The target is a bacterial DUF3108 domain-containing protein.

Target sequence: MNFFGTVILKVIGKEKIAGREGFVCQLFQPDEEDKMIAEWIIDPDLALPLRIKIFGDNELQVQIELVKYMQY

Starting nanobody, numbered sequentially: QVQLVESGGGLVQAGGSLRLSCAASGSIFSISILGWYRQAPGKQRELVAAIAPDGSTTYADSVKGRFTISRDNAKNTVYLQMNSLKPGDTAVYYCNLIYPSPSRLDLYWGQGTQVTVSS

Structure prediction before any mutation:
Amino acid sequence: MNFFGTVILKVIGKEKIAGREGFVCQLFQPDEEDKMIAEWIIDPDLALPLRIKIFGDNELQVQIELVKYMQY
Amino acid sequence: QVQLVESGGGLVQAGGSLRLSCAASGSIFSISILGWYRQAPGKQRELVAAIAPDGSTTYADSVKGRFTISRDNAKNTVYLQMNSLKPGDTAVYYCNLIYPSPSRLDLYWGQGTQVTVSS
Repeated sequence: MNFFGTVILKVIGKEKIAGREGFVCQLFQPDEEDKMIAEWIIDPDLALPLRIKIFGDNELQVQIELVKYMQY
Repeated sequence: QVQLVESGGGLVQAGGSLRLSCAASGSIFSISILGWYRQAPGKQRELVAAIAPDGSTTYADSVKGRFTISRDNAKNTVYLQMNSLKPGDTAVYYCNLIYPSPSRLDLYWGQGTQVTVSS
């Protein structure tokens, strides 16, 4: 038995942030598919999020965004 | 947990074609981002192609028009069709699965399959 529910992941397109392209991934509760709980922009080259948004009660609570990525 | 097993690598002449396959275990394949990466000796690993659950794709510039990524969710398998191969495509090719969750990014890697393109 899984005590933790799964989320529903929808990929809705691609977006560029700081010169890098990522997949826009929206996450929803399984039983409330019209209520988004998070949005990630995932750069598959880095395997890292370029932006994370977290929502509570349909309001943006947290946003973290990559400002600059440099490879030496 | 997810295990990824690549197959289809080998030796091929320049101009030839290969199709790589990567079979995944587990239940999250159809909702995950799948990718192919490659690493040649002495070089950094690089993204070759990625495909999202909605079917959208991204390709490295060096392979656009020659390589095609695809997925079969019924078989939990992602493919890389490689056409017009060049010696510069010689590398170990790795399959990767990315699953974002509200709290973390889960990453899974295969063991790799060698592709060698002779001139």

All structures and binding effects here are computed, not measured.

## Trial 1

Problem: Which direction does predicted binding move with T58Y and S101T?

Solution: Downward. In the starting binder, Thr58 in CDR2 rests against target Phe23, and the backbone of Ser101 in CDR3 hydrogen-bonds to target Trp40. The variant has no reliable pose, so contacts cannot show which mutation is responsible. The starting design remains the running best.

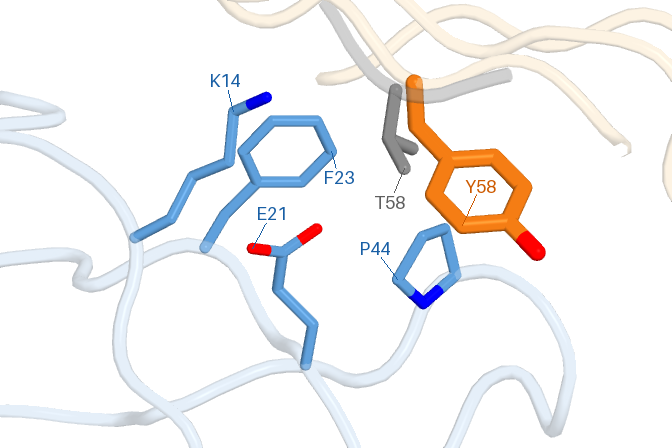
T58Y, with the old side chain gray, the new one orange, and target Lys14, Glu21, Phe23 and Pro44 blue. Here and below, any dashes link polar atoms that lie close in one sampled model; the text follows the consensus of the predictions, so the two can differ.

## Trial 2

Problem: In predicted binding, is the I33R and L107I variant an improvement or a regression over the running best?

Solution: A regression. Ile33 in CDR1 sits against target Phe23 and Ile42, and Leu107 in CDR3 against target Ala47. The variant cannot be placed confidently, but arginine's charge plausibly suits that greasy patch poorly. Neither mutation is kept.

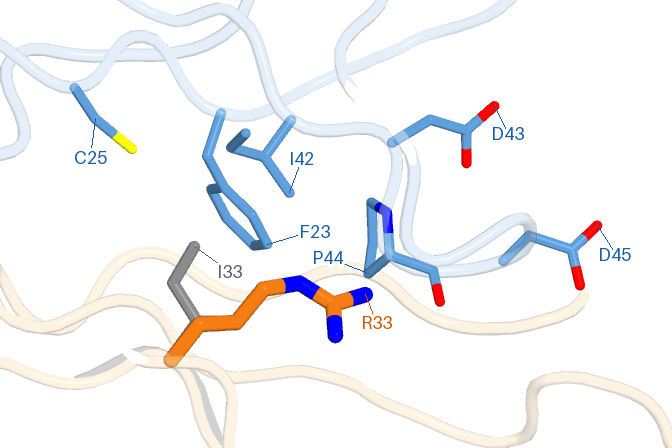
I33R, laid onto the earlier design's pose, with target Phe23, Ile42 and Pro44.

## Trial 3

Problem: Good or bad for predicted binding: I31Y with T58D?

Solution: Good. Ile31 in CDR1 only grazes target Leu9, whereas the larger Tyr31 lies against target Thr6 and Ile8. Asp58 gives up target Phe23 and approaches the like-charged target Glu21. The tyrosine therefore seems the likelier source of the gain, though it is not tested alone. Both mutations enter the running best.

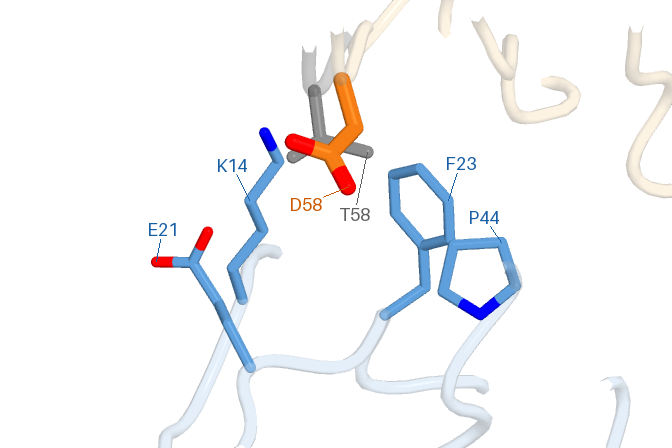
T58D with target Lys14, Glu21 and Phe23.

## Trial 4

Problem: Would Y31R, I98E and R104S together be a predicted gain or loss for binding?

Solution: A large loss. In the running best, Tyr31 meets target Thr6 and Ile8, CDR3's Ile98 meets target Ile42 and Ala47, and Arg104 just brushes target Trp40. No dependable pose emerges for the variant. Putting charges at the two packing positions may be the cost, and the set is discarded.

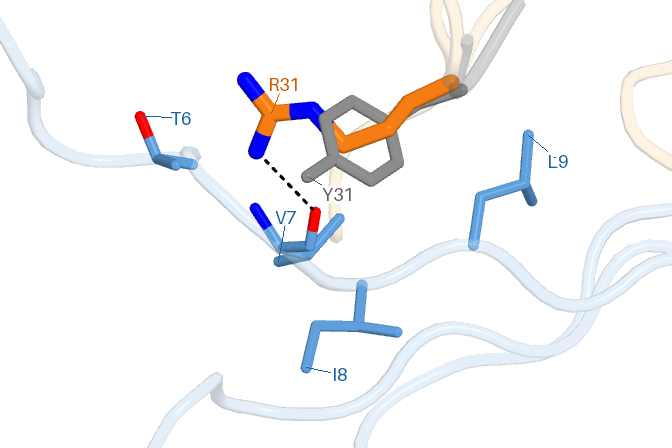
Y31R with target Thr6, Ile8 and Leu9.

## Trial 5

Problem: Is A50L with P100V likely to harm binding?

Solution: Yes, it is predicted to be harmful. Ala50 in CDR2 fits against target Phe23 and Pro44, and Pro100 in CDR3 against target Leu9, Trp40 and Ile42. The variant's pose is uncertain. Both replacements are nonpolar, so shape may be the trouble, perhaps crowding at position 50. Neither is retained.

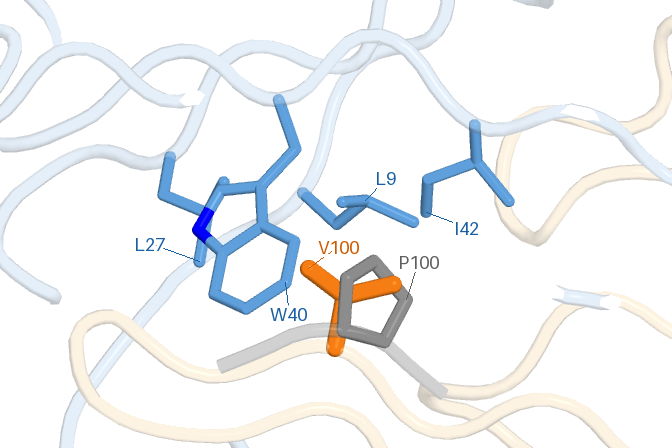
P100V with target Leu9, Trp40 and Ile42.

## Trial 6

Problem: After A52F, S101T and P102M, does predicted binding go down?

Solution: No, it goes up. In CDR2, Phe52 keeps alanine's contacts with target Val11 and Phe23 and extends to Cys25, plausibly filling out a hydrophobic patch. Binder Asp54 also gains a hydrogen bond to the target Val11 backbone. In CDR3, Thr101 loses the backbone bond to target Trp40, and Met102 keeps target Ile37 but loses Val7.

All three mutations carry forward. Threonine is evidently tolerable at 101, which casts suspicion on T58Y in trial 1.

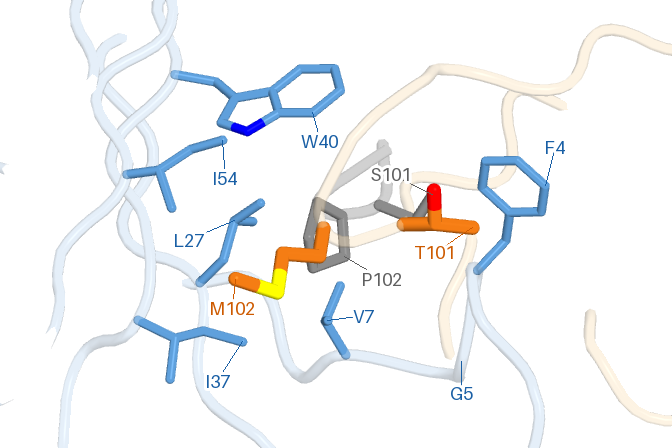
P102M and S101T with target Val7, Ile37 and Trp40.

## Trial 7

Problem: Which way does predicted binding move with S56T, P100L and M102P?

Solution: Upward. In CDR2, Thr56 adds target Phe23 to serine's contact with Val11. Pro100 touches target Val7 and Leu9, while Leu100 reaches across Leu9, Leu27, Trp40 and Ile42, a nonpolar cluster that should suit it. The restored Pro102 regains target Val7 and bonds through its backbone to target Trp40. The three share the credit and join the running best.

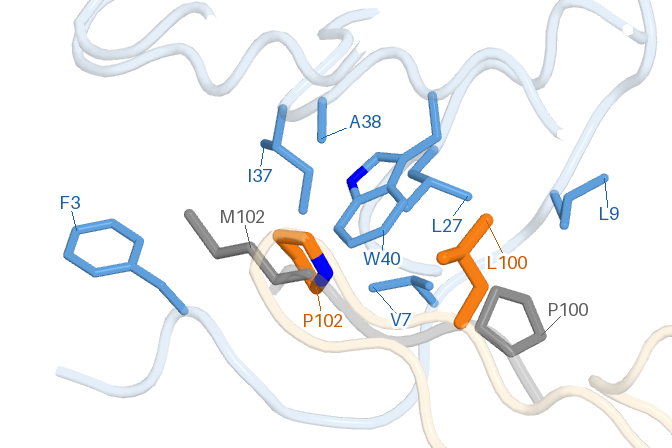
M102P and P100L with target Val7, Leu9, Leu27 and Trp40.

## Trial 8

Problem: Is the Y31S, T56D and S103I variant a predicted improvement or regression in binding?

Solution: A regression. Ser31 loses tyrosine's contact with target Thr6, and Asp56 loses threonine's hold on target Val11 and Phe23. Position 103 in CDR3 skims target Trp40 and Ile54 either way. The lost packing appears to outweigh a new salt bridge between binder Asp58 and target Lys14. The running best stands.

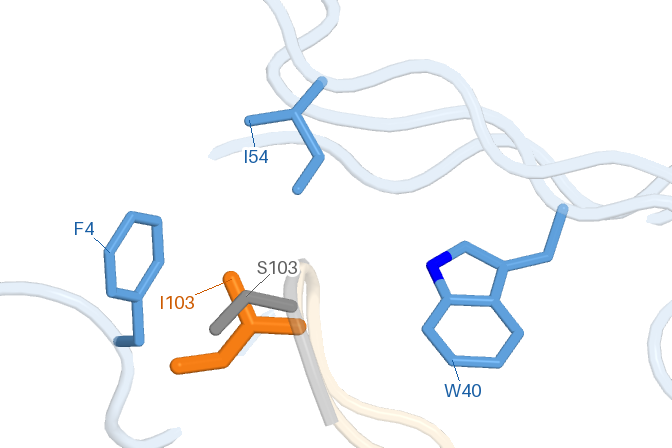
S103I with target Phe4, Trp40 and Ile54.

## Trial 9

Problem: For predicted binding, is A50V with F52W good or bad?

Solution: Very bad. Val50, like alanine, hardly reaches target Pro44. Trp52 retains target Val11 and Phe23 but trades Cys25 for Pro44. This modest shift does not explain so large a drop, although both enlargements tried at position 50 come with losses, hinting at limited room. Both mutations are dropped.

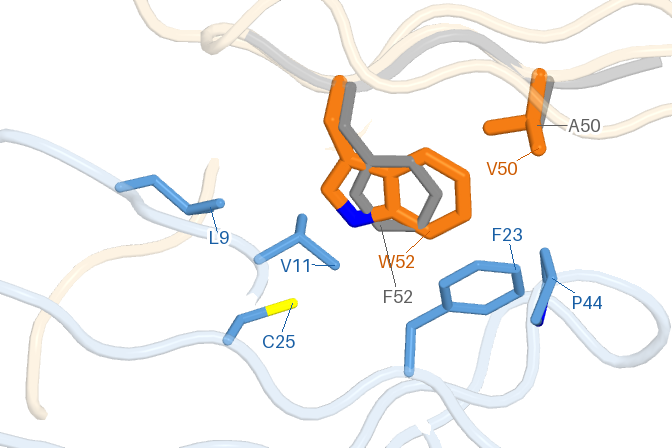
F52W and A50V with target Val11, Phe23, Cys25 and Pro44.

## Trial 10

Problem: Would Y31L with T101I be a gain or a loss for predicted binding?

Solution: Neither one. Leu31 lies against target Thr6 as tyrosine does, so a sizeable uncharged side chain may be enough there. Ile101, like threonine, only grazes target Phe4, Leu27 and Trp40, leaving its added hydrophobicity little to act on. The running best is unchanged.

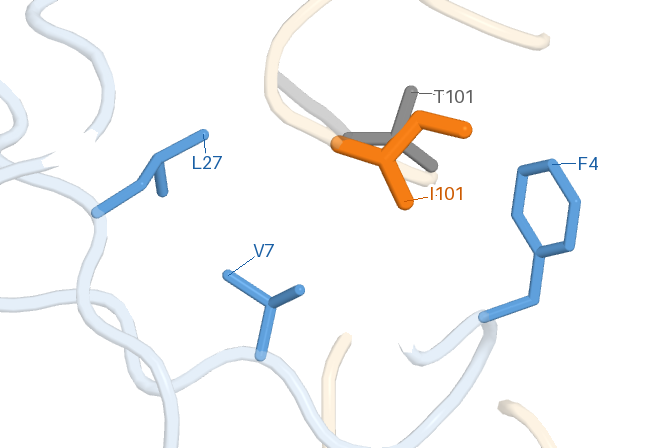
T101I with target Phe4, Val7 and Leu27.

## Trial 11

Problem: Are T56S, L100P and S103I together likely to harm binding?

Solution: Yes, the predicted harm is large. Ser56, lacking threonine's methyl group, lets go of target Val11 and Phe23. Pro100 keeps target Leu9, Trp40 and Ile42 but misses Leu27, and Ile103 stays marginal. Undoing two of trial 7's mutations suggests that one or both matter. Binder Asp58 again pairs with target Lys14 without rescuing the variant, which is set aside.

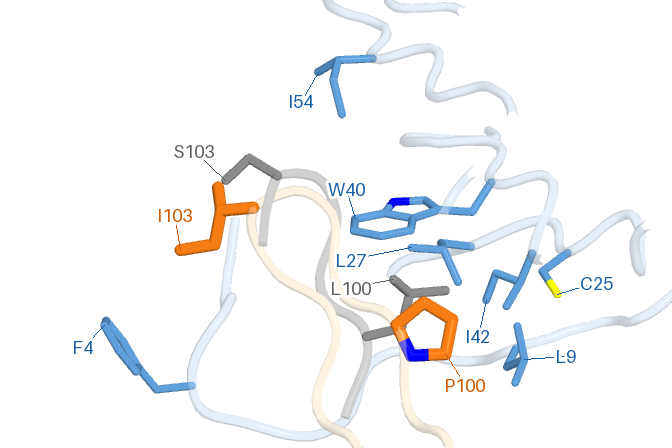
L100P and S103I with target Leu9, Leu27, Trp40 and Ile54.

## Trial 12

Problem: After I98V, L100A and R104N, does predicted binding fall?

Solution: Yes, sharply. The shorter Val98 no longer holds target Ala47. Ala100 keeps target Trp40 but loses Leu9, Leu27 and Ile42. Asn104 is as peripheral as arginine, so the thinner hydrophobic packing at 98 and 100 is the likelier cause. None carries forward.

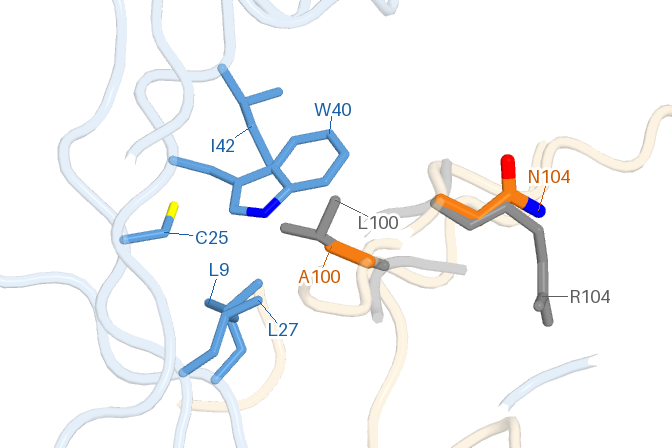
L100A and R104N with target Leu9, Leu27, Trp40 and Ile42.

## Trial 13

Problem: In which direction do Y31S and P53W move predicted binding?

Solution: Downward. In CDR2, Trp53 extends proline's contact with target Leu9 to Val11 and Cys25, and hydrogen-bonds to the Leu9 backbone. However, Ser31 loses target Thr6, and binder Asp54 and Thr56 lose their respective bond and packing with target Val11. A bulky residue may gain contacts at its neighbors' expense, though Y31S could also account for the drop. Neither is kept.

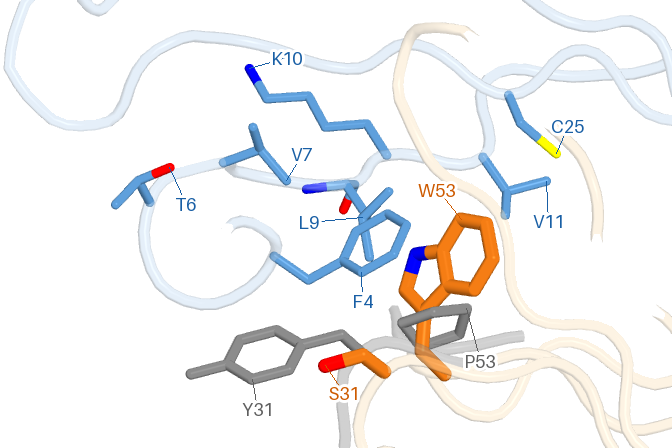
P53W and Y31S with target Thr6, Leu9, Val11 and Cys25.

## Trial 14

Problem: Do T56I and L105Y give a predicted improvement or a regression in binding?

Solution: Neither; the variant performs on par. Ile56 covers target Val11 and Phe23 as threonine does. In CDR3, Leu105 rests on target Trp40, while Tyr105 adds Ile42, Leu48 and Pro49 and hydrogen-bonds to the target backbone at Ala47 and Leu48. Binder Pro102 loses target Val7 and its bond to Trp40, but the contacts do not clearly explain the tie. The running best stays.

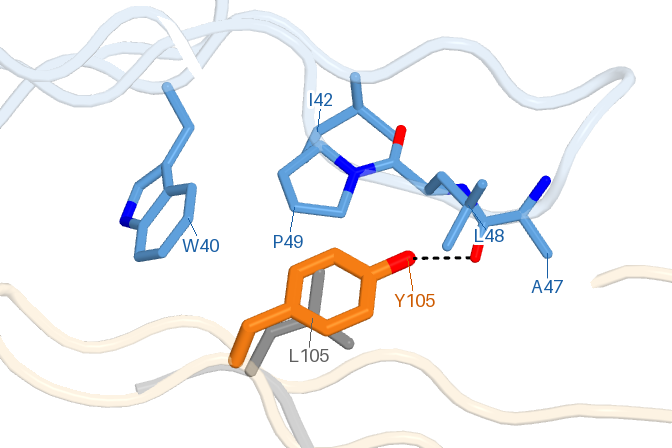
L105Y with target Trp40, Ile42, Ala47, Leu48 and Pro49.

## Trial 15

Problem: Good or bad for predicted binding: L100W with P102D?

Solution: Very bad. Leu100 nestles among target Leu9, Leu27, Trp40 and Ile42, and Pro102 lies against target Val7 and Ile37. The variant yields no trustworthy pose. Tryptophan may overfill the first site, and aspartate may be too polar for the second. Both are discarded.

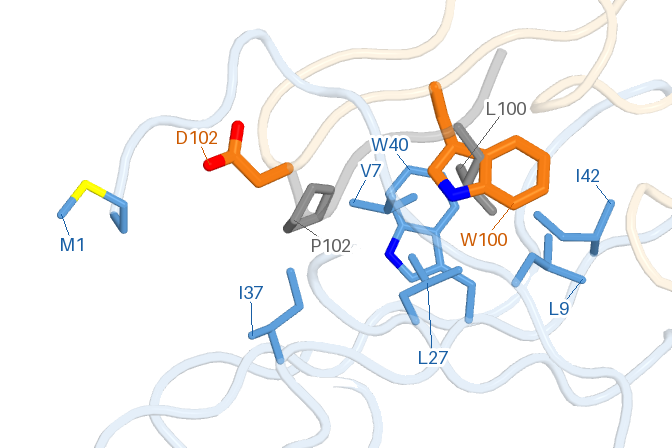
L100W and P102D with target Val7, Leu9, Leu27, Ile37 and Trp40.

## Trial 16

Problem: Would R104S with L105F be a predicted gain or loss for binding?

Solution: A gain. Ser104, like arginine, only brushes target Trp40. Phe105 extends leucine's contact with target Trp40 to Ile42, Leu48 and Pro49, a nonpolar surface suited to an aromatic ring. Tyrosine covers the same surface in trial 14 without a gain, but the accompanying mutations differ, so phenylalanine cannot take sole credit. Both mutations are kept.

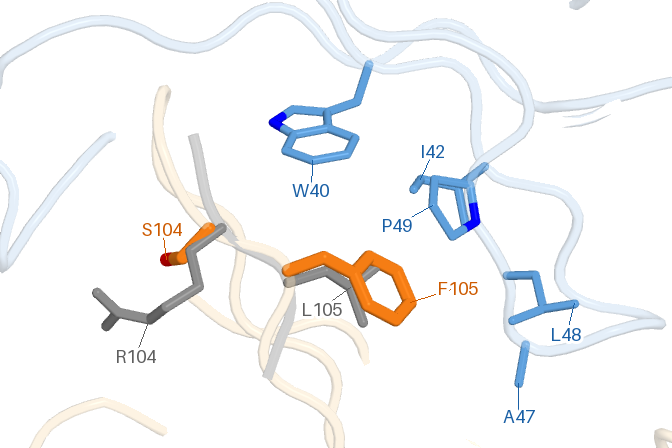
L105F and R104S with target Trp40, Ile42, Leu48 and Pro49.

## What the target favors

The trial 16 design is the best overall, with a confidently modelled interface and far better predicted binding than the start. It carries I31Y, A52F, S56T, T58D, P100L, S101T, R104S and L105F.

Final sequence: QVQLVESGGGLVQAGGSLRLSCAASGSIFSYSILGWYRQAPGKQRELVAAIFPDGTTDYADSVKGRFTISRDNAKNTVYLQMNSLKPGDTAVYYCNLIYLTPSSFDLYWGQGTQVTVSS

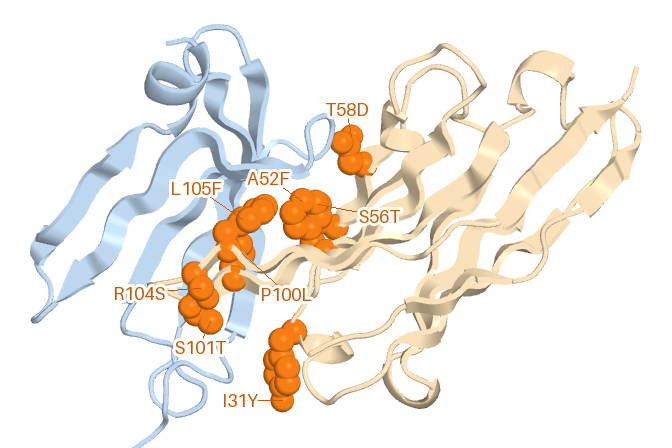
The final complex, with the target pale blue, the binder pale orange, and side chains that differ from the start as orange spheres.

The predictions favor well-fitted nonpolar side chains on the target's hydrophobic strands, though no mutation is tested alone. In CDR3, they favor Leu100 against target Leu9, Leu27, Trp40 and Ile42, with Phe105 covering target Trp40, Ile42, Leu48 and Pro49. Ile98 reaches target Ala47, and Pro102 meets target Ile37.

In CDR2, they favor Phe52 and threonine or isoleucine at 56 over target Val11 and Phe23, alongside a small Ala50 and an Asp54 that bonds to the target backbone. In CDR1, tyrosine or leucine at 31 suits target Thr6, and Ile33 suits target Leu9 and Ile42. Binder positions 103 and 104 make little contact.

The predictions argue against charges at binder positions 31, 33, 56, 98 and 102, smaller side chains at 31, 56, 98 and 100, enlargement at 50, and tryptophan at 52, 53 or 100. An extra salt bridge or hydrogen bond does not appear to make up for lost packing.